Engineer: The target is a toxin from Cellulomonadaceae, possibly one domain of a longer protein, and the binder is a nanobody.
Toxin: MNIRWTGGADKHGVSREDAVNAMLRHQFRISPFGSSRVPGRAAPDLFIGPGLDGRLLEVMAEVADGRLVVFHVMDARPKILEAARRAQ
Starting nanobody: QVQLVESGGALVQPGGSLRLSCAASGFIPKDSFTRWYRQAPGKEREWVAGMIASSSVISYEDSVKGRFTISRDDARNTVYLQMNSLKPEDTAVYYCNVGDKDSYWGQGTQVTVSS

This is the structural model for those sequences.
């Protein structure tokens, strides 16, 4: 399975390896997080987890049909982290 | 509801090998994440290995890289952890975790590495 990286996934300077680590080691996964971004596409998931150096990241991706499309990666924002904790 | 049962834990000598199994009683979603955790006495539960569904996206905690291998058999609804070159510091209760929207845990299987 290939990971696709689209939109603003790279714009916050977080490496793709950090994002993969955060998804696999996630402390929280919210599914779905919000509504579908594109008609006919699945609503995204939010992952909160550590990058390779341990800092907490937020990653948003569409996970469907054996595909993983990452469109948002950055340091975890306090409001997003709190939302994930409450959704748990 | 998915019920998970870990098995395969045992007492082994350093350098030994074990294969842990995590059998699901219900359907495991194809898009789920499957992960192994472990907890030693008096310590917090720590992540060991994880994989995204039945894919090649896999990662390991640094201390187990090259020694442990996570795998999944969809036909048997089972997740495996092959543990080689076991060390005393690998002694812990090992837990399987499977989840997509909802997170499911097994009850754990004891691994003891001692001479």
């Amino acid at each position: 399975m290939n990971i696709r990286w689209t939109g603003g996934a790279d714009k916050h300077g977080v490496s793709r390896e950090d994002a993969v680590n955060a998804m696999l080691r996630h402390q929280f996964r919210i599914s779905p997080f919000g509504s579908s971004r594109v008609p006919g596409r699945a609503a995204p998931d939010l992952f909160i987890g550590p990058g390779l150096d341990g800092r907490l990241l937020e990653v948003m991706a569409e996970v469907a049909d054996g595909r993983l499309v990452v469109f948002h990666v950055m340091d975890a924002r306090p409001k997003i982290l709190e939302a994930a904790r409450r959704a748990q | 509801q998915v019920q998970l049962v870990e098995s395969g834990g045992a007492l082994v000598q350093p350098g030994g090998s074990l294969r842990l199994s995590c059998a699901a009683s219900g359907f495991i979603p194809k898009d789920s994440f499957t992960r192994w955790y472990r907890q030693a006495p008096g310590k917090e539960r720590e992540w060991v290995a994880g994989m995204i569904a039945s894919s090649s996206v896999i990662s390991y905690e640094d201390s187990v890289k090259g020694r442990f291998t996570i795998s999944r058999d969809d036909a048997r609804n089972t997740v495996y952890l092959q543990m080689n070159s076991l060390k005393p510091e690998d002694t812990a209760v090992y837990y399987c975790n499977v989840g997509d929207k909802d997170s499911y845990w097994g009850q754990g299987t004891q691994v003891t590495v001692s001479s």
Numbering simply runs along each chain, not by an antibody scheme. How does the starting design sit?

Analyst: Everything here, poses and binding alike, is computed rather than measured, so experiments could disagree. In the model, the nanobody covers a toxin helix (Val20 to Arg25), neighbouring strands and some loops. In its CDR1, Phe33 lies against the toxin's Met23, Leu24, His26, Arg29 and Phe47, Arg35 hydrogen-bonds to the backbone of His26, and Asp31 rests on Val63. In CDR2, Ile52 meets Leu24 and Leu68, and Val57 meets Ile3. The framework's Trp47 covers Arg25. This is the first incumbent.

Engineer: Step one is S56K, in CDR2. What does a long, charged side chain do there?

Analyst: It is predicted to bind about as tightly as the incumbent, which stays. Ser56 only grazes the toxin's Met1, and so does Lys56. With so little contact either way, the position probably has little to lose.

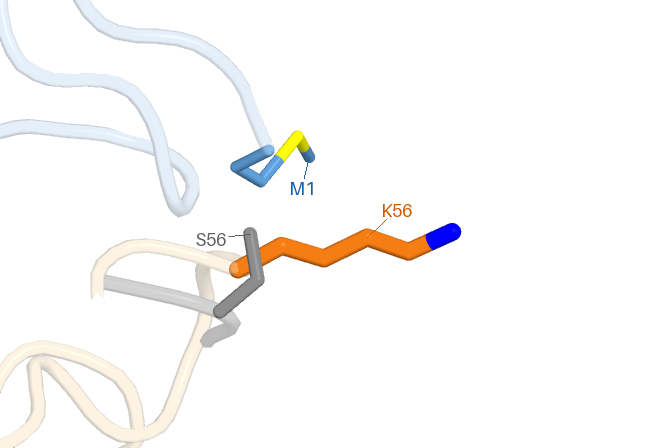
Close-up of S56K beside the toxin's Met1, with the old side chain in gray, the new one in orange and the toxin in blue. Dashes in these pictures mark polar contacts in a single prediction; the discussion ignores those that don't recur across predictions.

Engineer: Next come three mutations together: F33L and R35G in CDR1, and V57A in CDR2.

Analyst: The trio is expected to be a weaker binder, so the incumbent stays. Phe33's broad apolar contact, Arg35's hydrogen bond to the His26 backbone and Val57's contact with Ile3 are all at stake, and the model offers no trustworthy pose for the replacements. Glycine has no side chain to replace arginine's, which may contribute, but the three effects can't be separated.

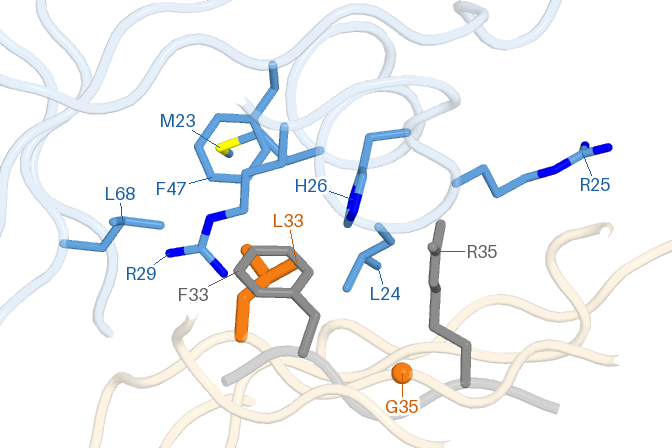
Close-up of F33L and R35G near the toxin's Met23, Leu24, Arg25, His26, Arg29, Phe47 and Leu68.

Engineer: Now S55N alone, also in CDR2.

Analyst: By the model, it is neither more nor less likely to bind than the incumbent, which is kept. Ser55 has a marginal contact with the toxin's Met1, and Asn55 has no lasting one. Meanwhile the neighbouring Ser56 gains a hydrogen bond to Met1's backbone, which may offset that small loss.

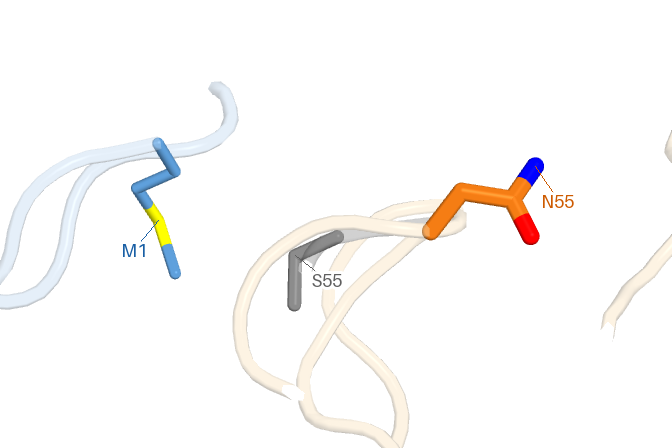
Close-up of S55N beside the toxin's Met1.

Engineer: The next step combines F33Y, R35I and S55V. Tyrosine is at least still aromatic.

Analyst: The combination is predicted to destabilize the complex severely, and the incumbent remains. No reliable pose shows where the new side chains go. Isoleucine can't make arginine's hydrogen bond to the His26 backbone, and tyrosine brings a hydroxyl into a largely apolar contact. Either could hurt, but this step doesn't say which does.

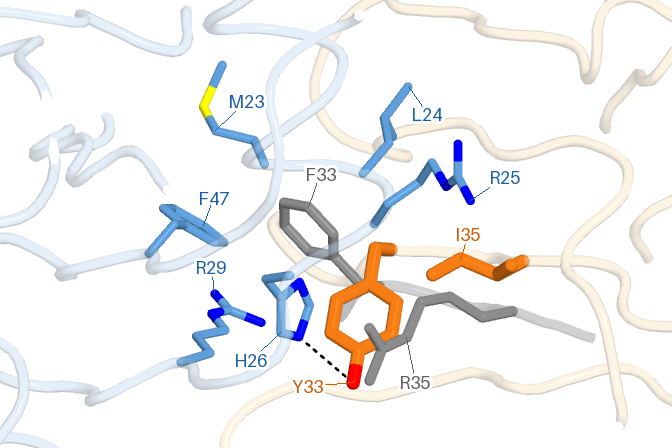
Close-up of F33Y and R35I near the toxin's Met23, Leu24, Arg25, His26, Arg29 and Phe47.

Engineer: Then F33Q by itself, which isolates that position.

Analyst: It is predicted to bind far more weakly, so Phe33 stays in the incumbent. Here the loss belongs to one mutation. Phe33 touches Met23, Leu24 and Phe47 on the toxin, and a polar glutamine is probably a poor match for such apolar neighbours. Its own pose is too uncertain to read.

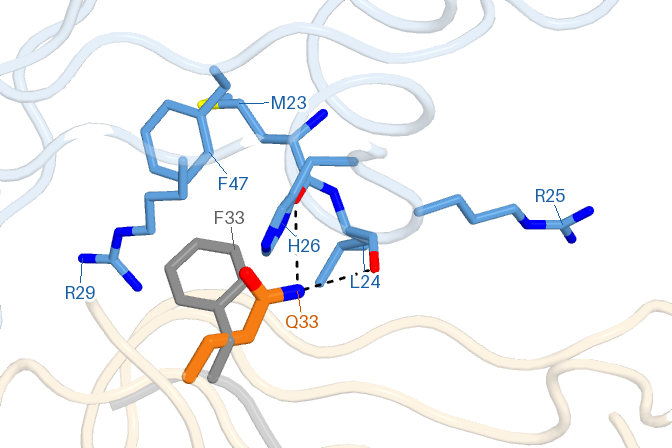
Close-up of F33Q near the toxin's Met23, Leu24, Arg25, His26, Arg29 and Phe47.

Engineer: Three CDR2 mutations follow: G50L, S56V and S59Y.

Analyst: Together they are expected to make a much weaker binder, and the incumbent holds. All three original residues touch the toxin only lightly: Gly50 at Leu24, Ser56 at Met1, Ser59 at Asn21 and Leu24. Every replacement is bulkier, so crowding is a reasonable suspicion, though no dependable pose confirms it or singles out a culprit.

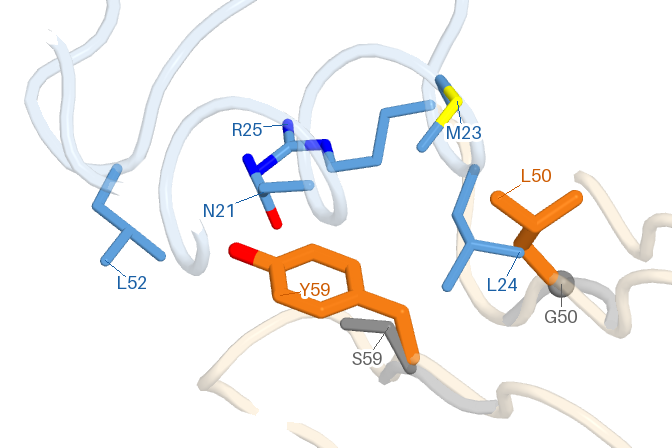
Close-up of S59Y and G50L, laid onto the earlier design's pose, near the toxin's Asn21, Met23, Leu24, Arg25 and Leu52.

Engineer: What about R35L, I52Y and S56L together?

Analyst: This set is less likely to bind, by the model, and the incumbent stays. Arg35 gives up its hydrogen bond to the His26 backbone, which leucine can't replace. Ile52, set against Leu24 and Leu68, becomes the more polar tyrosine. Both changes are plausible causes, but the modelled pose is too unsure to divide the blame.

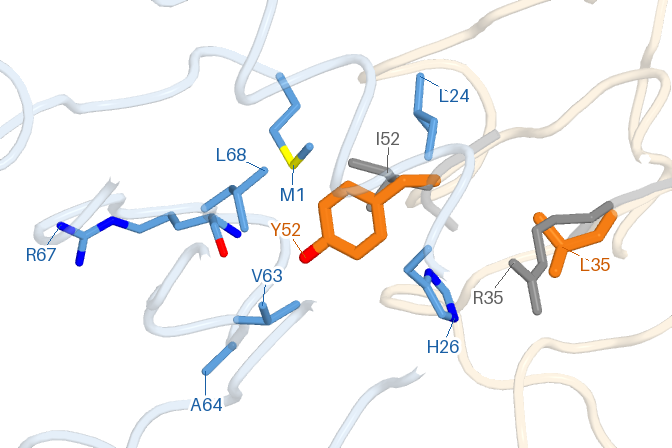
Close-up of I52Y and R35L, laid onto the earlier design's pose, near the toxin's Met1, Leu24, His26, Val63, Ala64, Arg67 and Leu68.

Engineer: The next trio trims side chains: D31G in CDR1, V57A in CDR2 and D100G in CDR3.

Analyst: It is predicted to bind about as well as the incumbent, which is retained. Gly31 keeps only faint contact with the toxin's Arg29 and Val63, Ala57 still reaches Ile3, and Gly100, like Asp100, is peripheral. Arg35 even loses its hydrogen bond to His26's backbone. The contacts alone would suggest some loss, so they don't fully explain the tie.

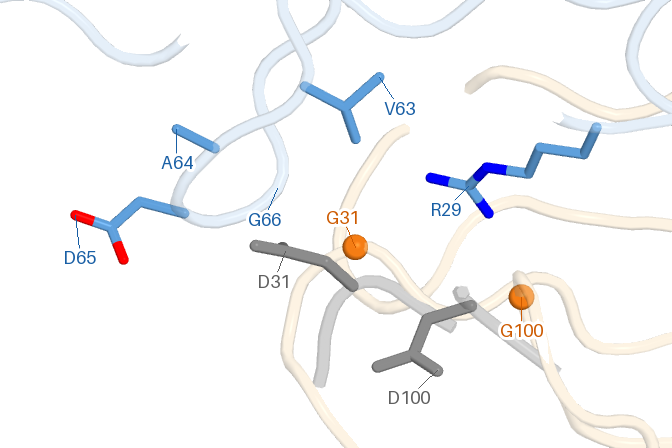
Close-up of D31G and D100G near the toxin's Arg29, Val63, Ala64, Asp65 and Gly66.

Engineer: Back to position 33, with F33V alone.

Analyst: It is predicted to bind far more tightly, and F33V is carried forward in a new incumbent. Val33 touches only Leu24 and His26, fewer residues than Phe33 does. Elsewhere, the binder's Asp31 forms a salt bridge with the toxin's Arg29, despite sitting near the like-charged Asp45, and Trp47 hydrogen-bonds to Leu24's backbone. A smaller, still apolar side chain may let these neighbours settle better.

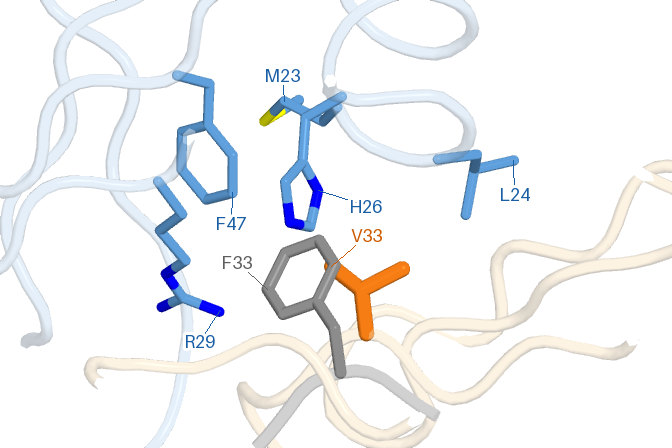
Close-up of F33V near the toxin's Met23, Leu24, His26, Arg29 and Phe47.

Engineer: From that incumbent, the step is V33S, S56W and V57M.

Analyst: The trio is expected to be a far weaker binder, so Val33 stays. Serine is small like valine but polar, a likely handicap beside Leu24. Val57, which now touches Ile3 and Leu24, becomes a longer methionine, and Ser56 a bulky tryptophan. None of the new side chains is placed with confidence, so their shares remain unknown.

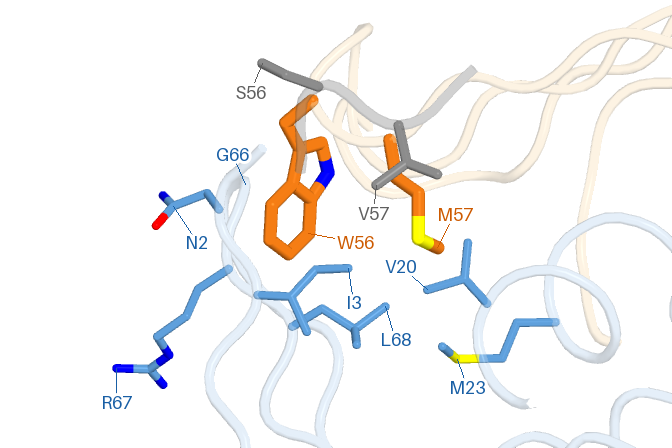
Close-up of V57M and S56W near the toxin's Asn2, Ile3, Val20, Met23, Gly66, Arg67 and Leu68.

Engineer: I58T is next, a single mutation in CDR2.

Analyst: It is predicted to bind more weakly, and the incumbent keeps Ile58. Both side chains only brush the toxin's Leu24. Threonine is more polar, which may suit that neighbour less, but the contacts hardly account for the drop.

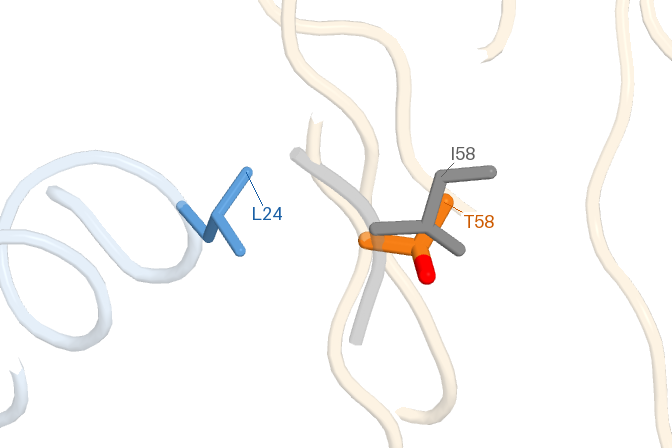
Close-up of I58T beside the toxin's Leu24.

Engineer: And G99D, alone in CDR3?

Analyst: It is predicted to destabilize the complex strongly, so Gly99 remains. Yet Asp99 gains a hydrogen bond to the toxin's His26 and keeps Gly99's backbone hydrogen bond to Arg29. Against that, Asp31 loses its salt bridge with Arg29, and Ser54 its hydrogen bond to Gly66's backbone. The added negative charge may disturb the local balance, though that is only an inference.

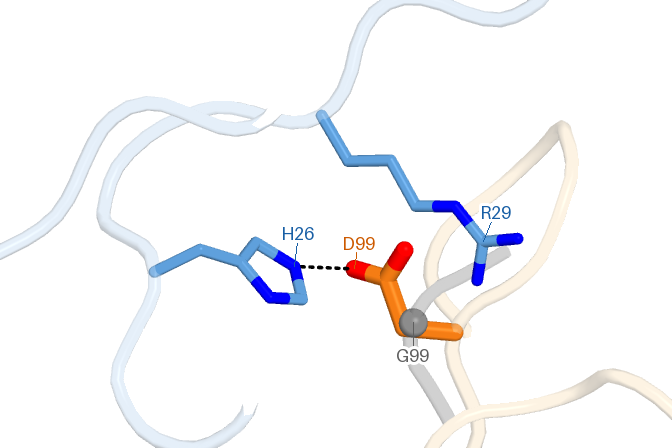
Close-up of G99D near the toxin's His26 and Arg29.

Engineer: Then D31S, I52L and G99N, one mutation in each CDR.

Analyst: By the model, this trio binds about as tightly as the incumbent, which stays. Ser31 can't form Asp31's salt bridge with Arg29, but keeps the backbone hydrogen bond to it. Leu52 trades Leu24 for Ile3 while holding Leu68. Asn99 gains a hydrogen bond to His26 without aspartate's charge. Gains and losses may simply cancel.

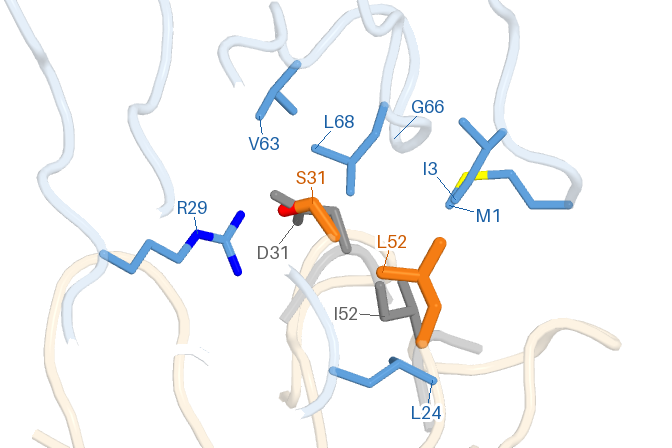
Close-up of D31S and I52L near the toxin's Met1, Ile3, Leu24, Arg29, Val63, Gly66 and Leu68.

Engineer: Another trio: I52F and I58T in CDR2, with G99N in CDR3.

Analyst: It is predicted to bind more tightly, and all three mutations enter the new incumbent. Phe52 keeps Leu24 and Leu68 and adds Met23, a good match for a large apolar ring. Asn99 hydrogen-bonds to His26, while Thr58 still makes only slight contact. Asp31's salt bridge with Arg29 disappears, so that bridge isn't essential to a gain. Since I58T alone looks harmful in the previous incumbent, its partners probably outweigh it, but neither is isolated.

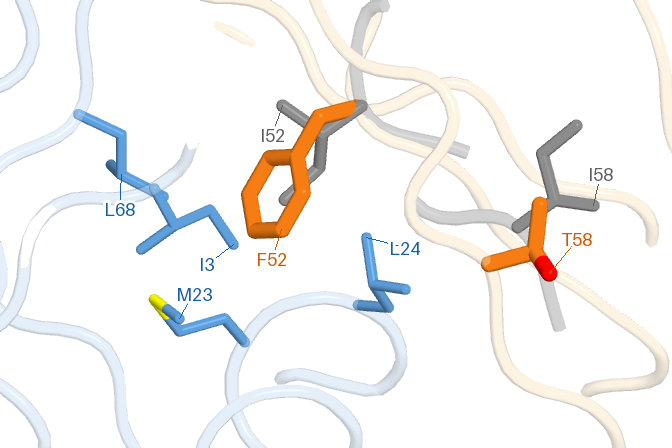
Close-up of I52F and I58T near the toxin's Ile3, Met23, Leu24 and Leu68.

Engineer: Now G50R, F52Y and N99S on top of that.

Analyst: The result is expected to be a much weaker binder, and the incumbent is unchanged. Tyr52 adds polarity where Phe52 meets Met23, Leu24 and Leu68, Arg50 puts bulk and charge near Leu24, and Ser99 is shorter than the asparagine that reaches His26. Any of these could matter, and the uncertain pose doesn't settle it.

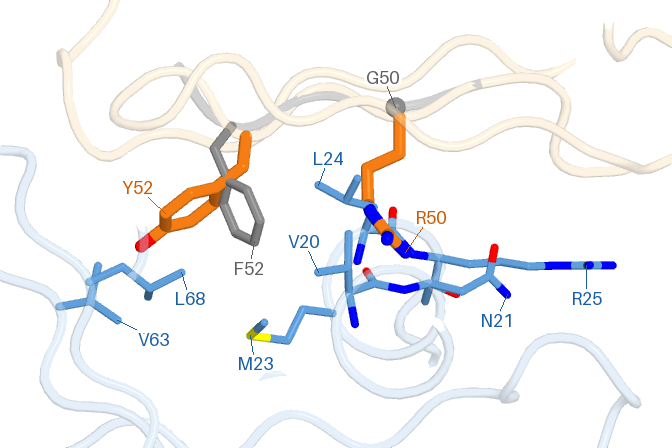
Close-up of F52Y and G50R, laid onto the earlier design's pose, near the toxin's Val20, Asn21, Met23, Leu24, Arg25, Val63 and Leu68.

Engineer: The following step has T34L in CDR1, with D100Y and K101R in CDR3.

Analyst: It is predicted to stabilize the complex, and all three mutations are carried forward. The direct contacts barely explain why. Residue 34 has no lasting toxin contact before or after, Tyr100 skims Arg29 as Asp100 does, and Arg101 skims Ser31 as Lys101 does. The one clear gain is elsewhere, where Ser59 settles against Asn21.

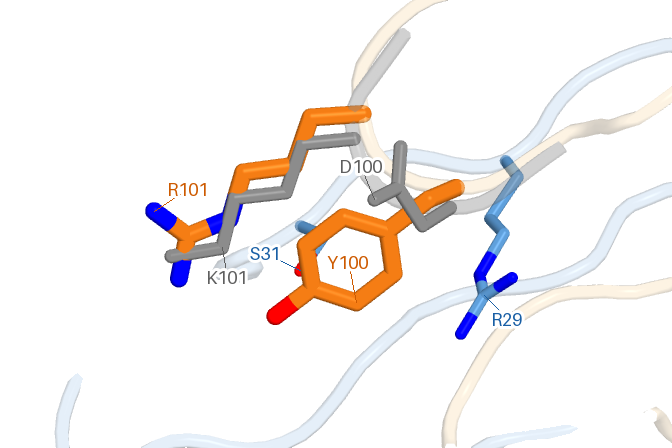
Close-up of K101R and D100Y near the toxin's Arg29 and Ser31.

Engineer: V57A again, this time alone in the new incumbent.

Analyst: It is predicted to bind about equally well, so the incumbent keeps Val57. Ala57 still touches the toxin's Ile3 but no longer Val20. The smaller apolar side chain seems to be enough here.

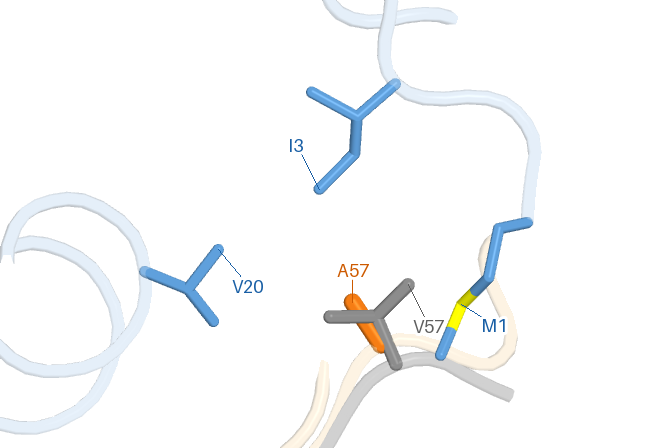
Close-up of V57A near the toxin's Met1, Ile3 and Val20.

Engineer: Next, K30N in CDR1, S59N in CDR2 and N99F in CDR3.

Analyst: The trio is predicted to bind far more weakly, and the incumbent stands. Lys30 has a salt bridge with the toxin's Asp65, which neutral asparagine can't make. Phe99 still touches His26 and Arg29 but loses both of Asn99's hydrogen bonds to them. Asn59 keeps the hydrogen bond to Asn21, so it looks the less likely cause, though nothing here isolates it.

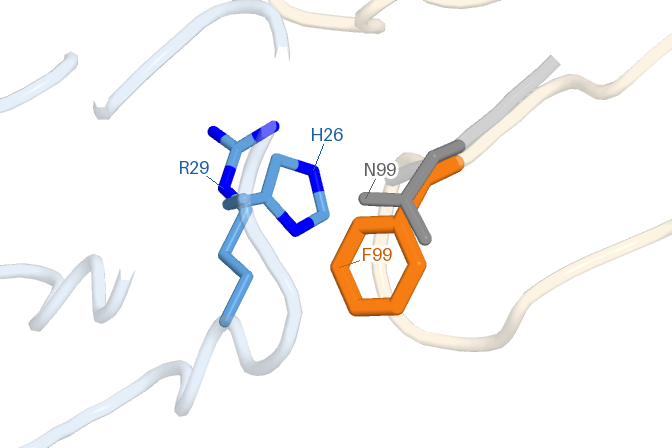
Close-up of N99F near the toxin's His26 and Arg29.

Engineer: And D31I, G50I and V57I, three isoleucines at once?

Analyst: They are expected to make a far weaker binder, so the incumbent is kept. Asp31's side chain hydrogen-bonds to the backbones of the toxin's Asp65 and Gly66, which isoleucine can't do. Gly50 and Val57 also gain bulk, and with no dependable pose, the damage can't be assigned.

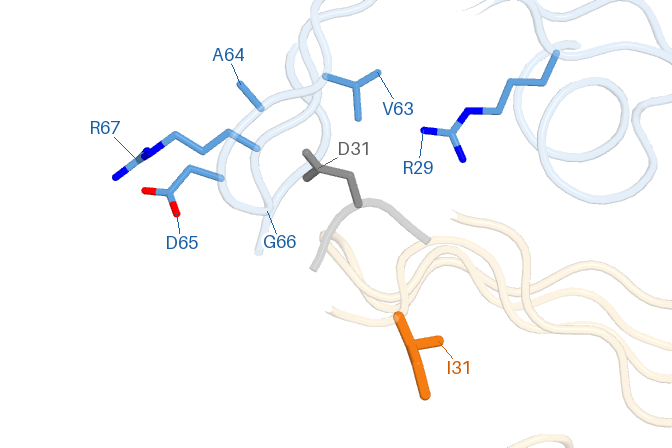
Close-up of D31I, laid onto the earlier design's pose, near the toxin's Arg29, Val63, Ala64, Asp65, Gly66 and Arg67.

Engineer: So which design ends up on top?

Analyst: The overall best is the incumbent formed when T34L, D100Y and K101R join F33V, I52F, I58T and G99N. It is predicted to bind far more tightly than the starting nanobody, with a confidently modelled interface.
Best design: QVQLVESGGALVQPGGSLRLSCAASGFIPKDSVLRWYRQAPGKEREWVAGMFASSSVTSYEDSVKGRFTISRDDARNTVYLQMNSLKPEDTAVYYCNVNYRDSYWGQGTQVTVSS

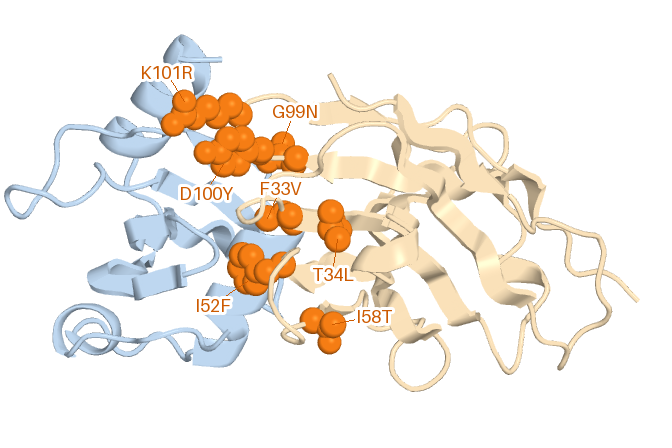
The whole final complex, with the toxin in pale blue, the nanobody in pale orange and the side chains that differ from the start as orange spheres.

Engineer: What does this toxin want from a binder?

Analyst: The predictions favor a compact apolar side chain at position 33, against Leu24 and His26. Valine is the clear choice, glutamine alone is strongly disfavored, and leucine, tyrosine and serine appear only in losing combinations. Position 52 favors an apolar side chain facing Leu24 and Leu68: phenylalanine is in the best design, leucine holds even in a trio, and tyrosine appears only in sets that lose.

Around these, polar contacts matter. Arg35 reaches His26's backbone, and every set replacing it does worse, though never in isolation. Lys30 pairs with Asp65, and its one replacement comes in a losing trio. Asp31 is more forgiving, since glycine and serine appear in sets that break even, while isoleucine appears in one that fails. At 99, neutral asparagine is favored for reaching His26, and aspartate alone is strongly disfavored.

Position 57 needs only a modest apolar side chain, as alanine matches valine. Positions 55 and 56 tolerate single polar changes, but their bulkier apolar replacements occur only in losing sets. Gly50 is best left small, as every set enlarging it fails badly, again without isolation. Thr58 deserves doubt: it is part of the best design, yet I58T alone is predicted to weaken an earlier one, and restoring isoleucine in the final design is untested.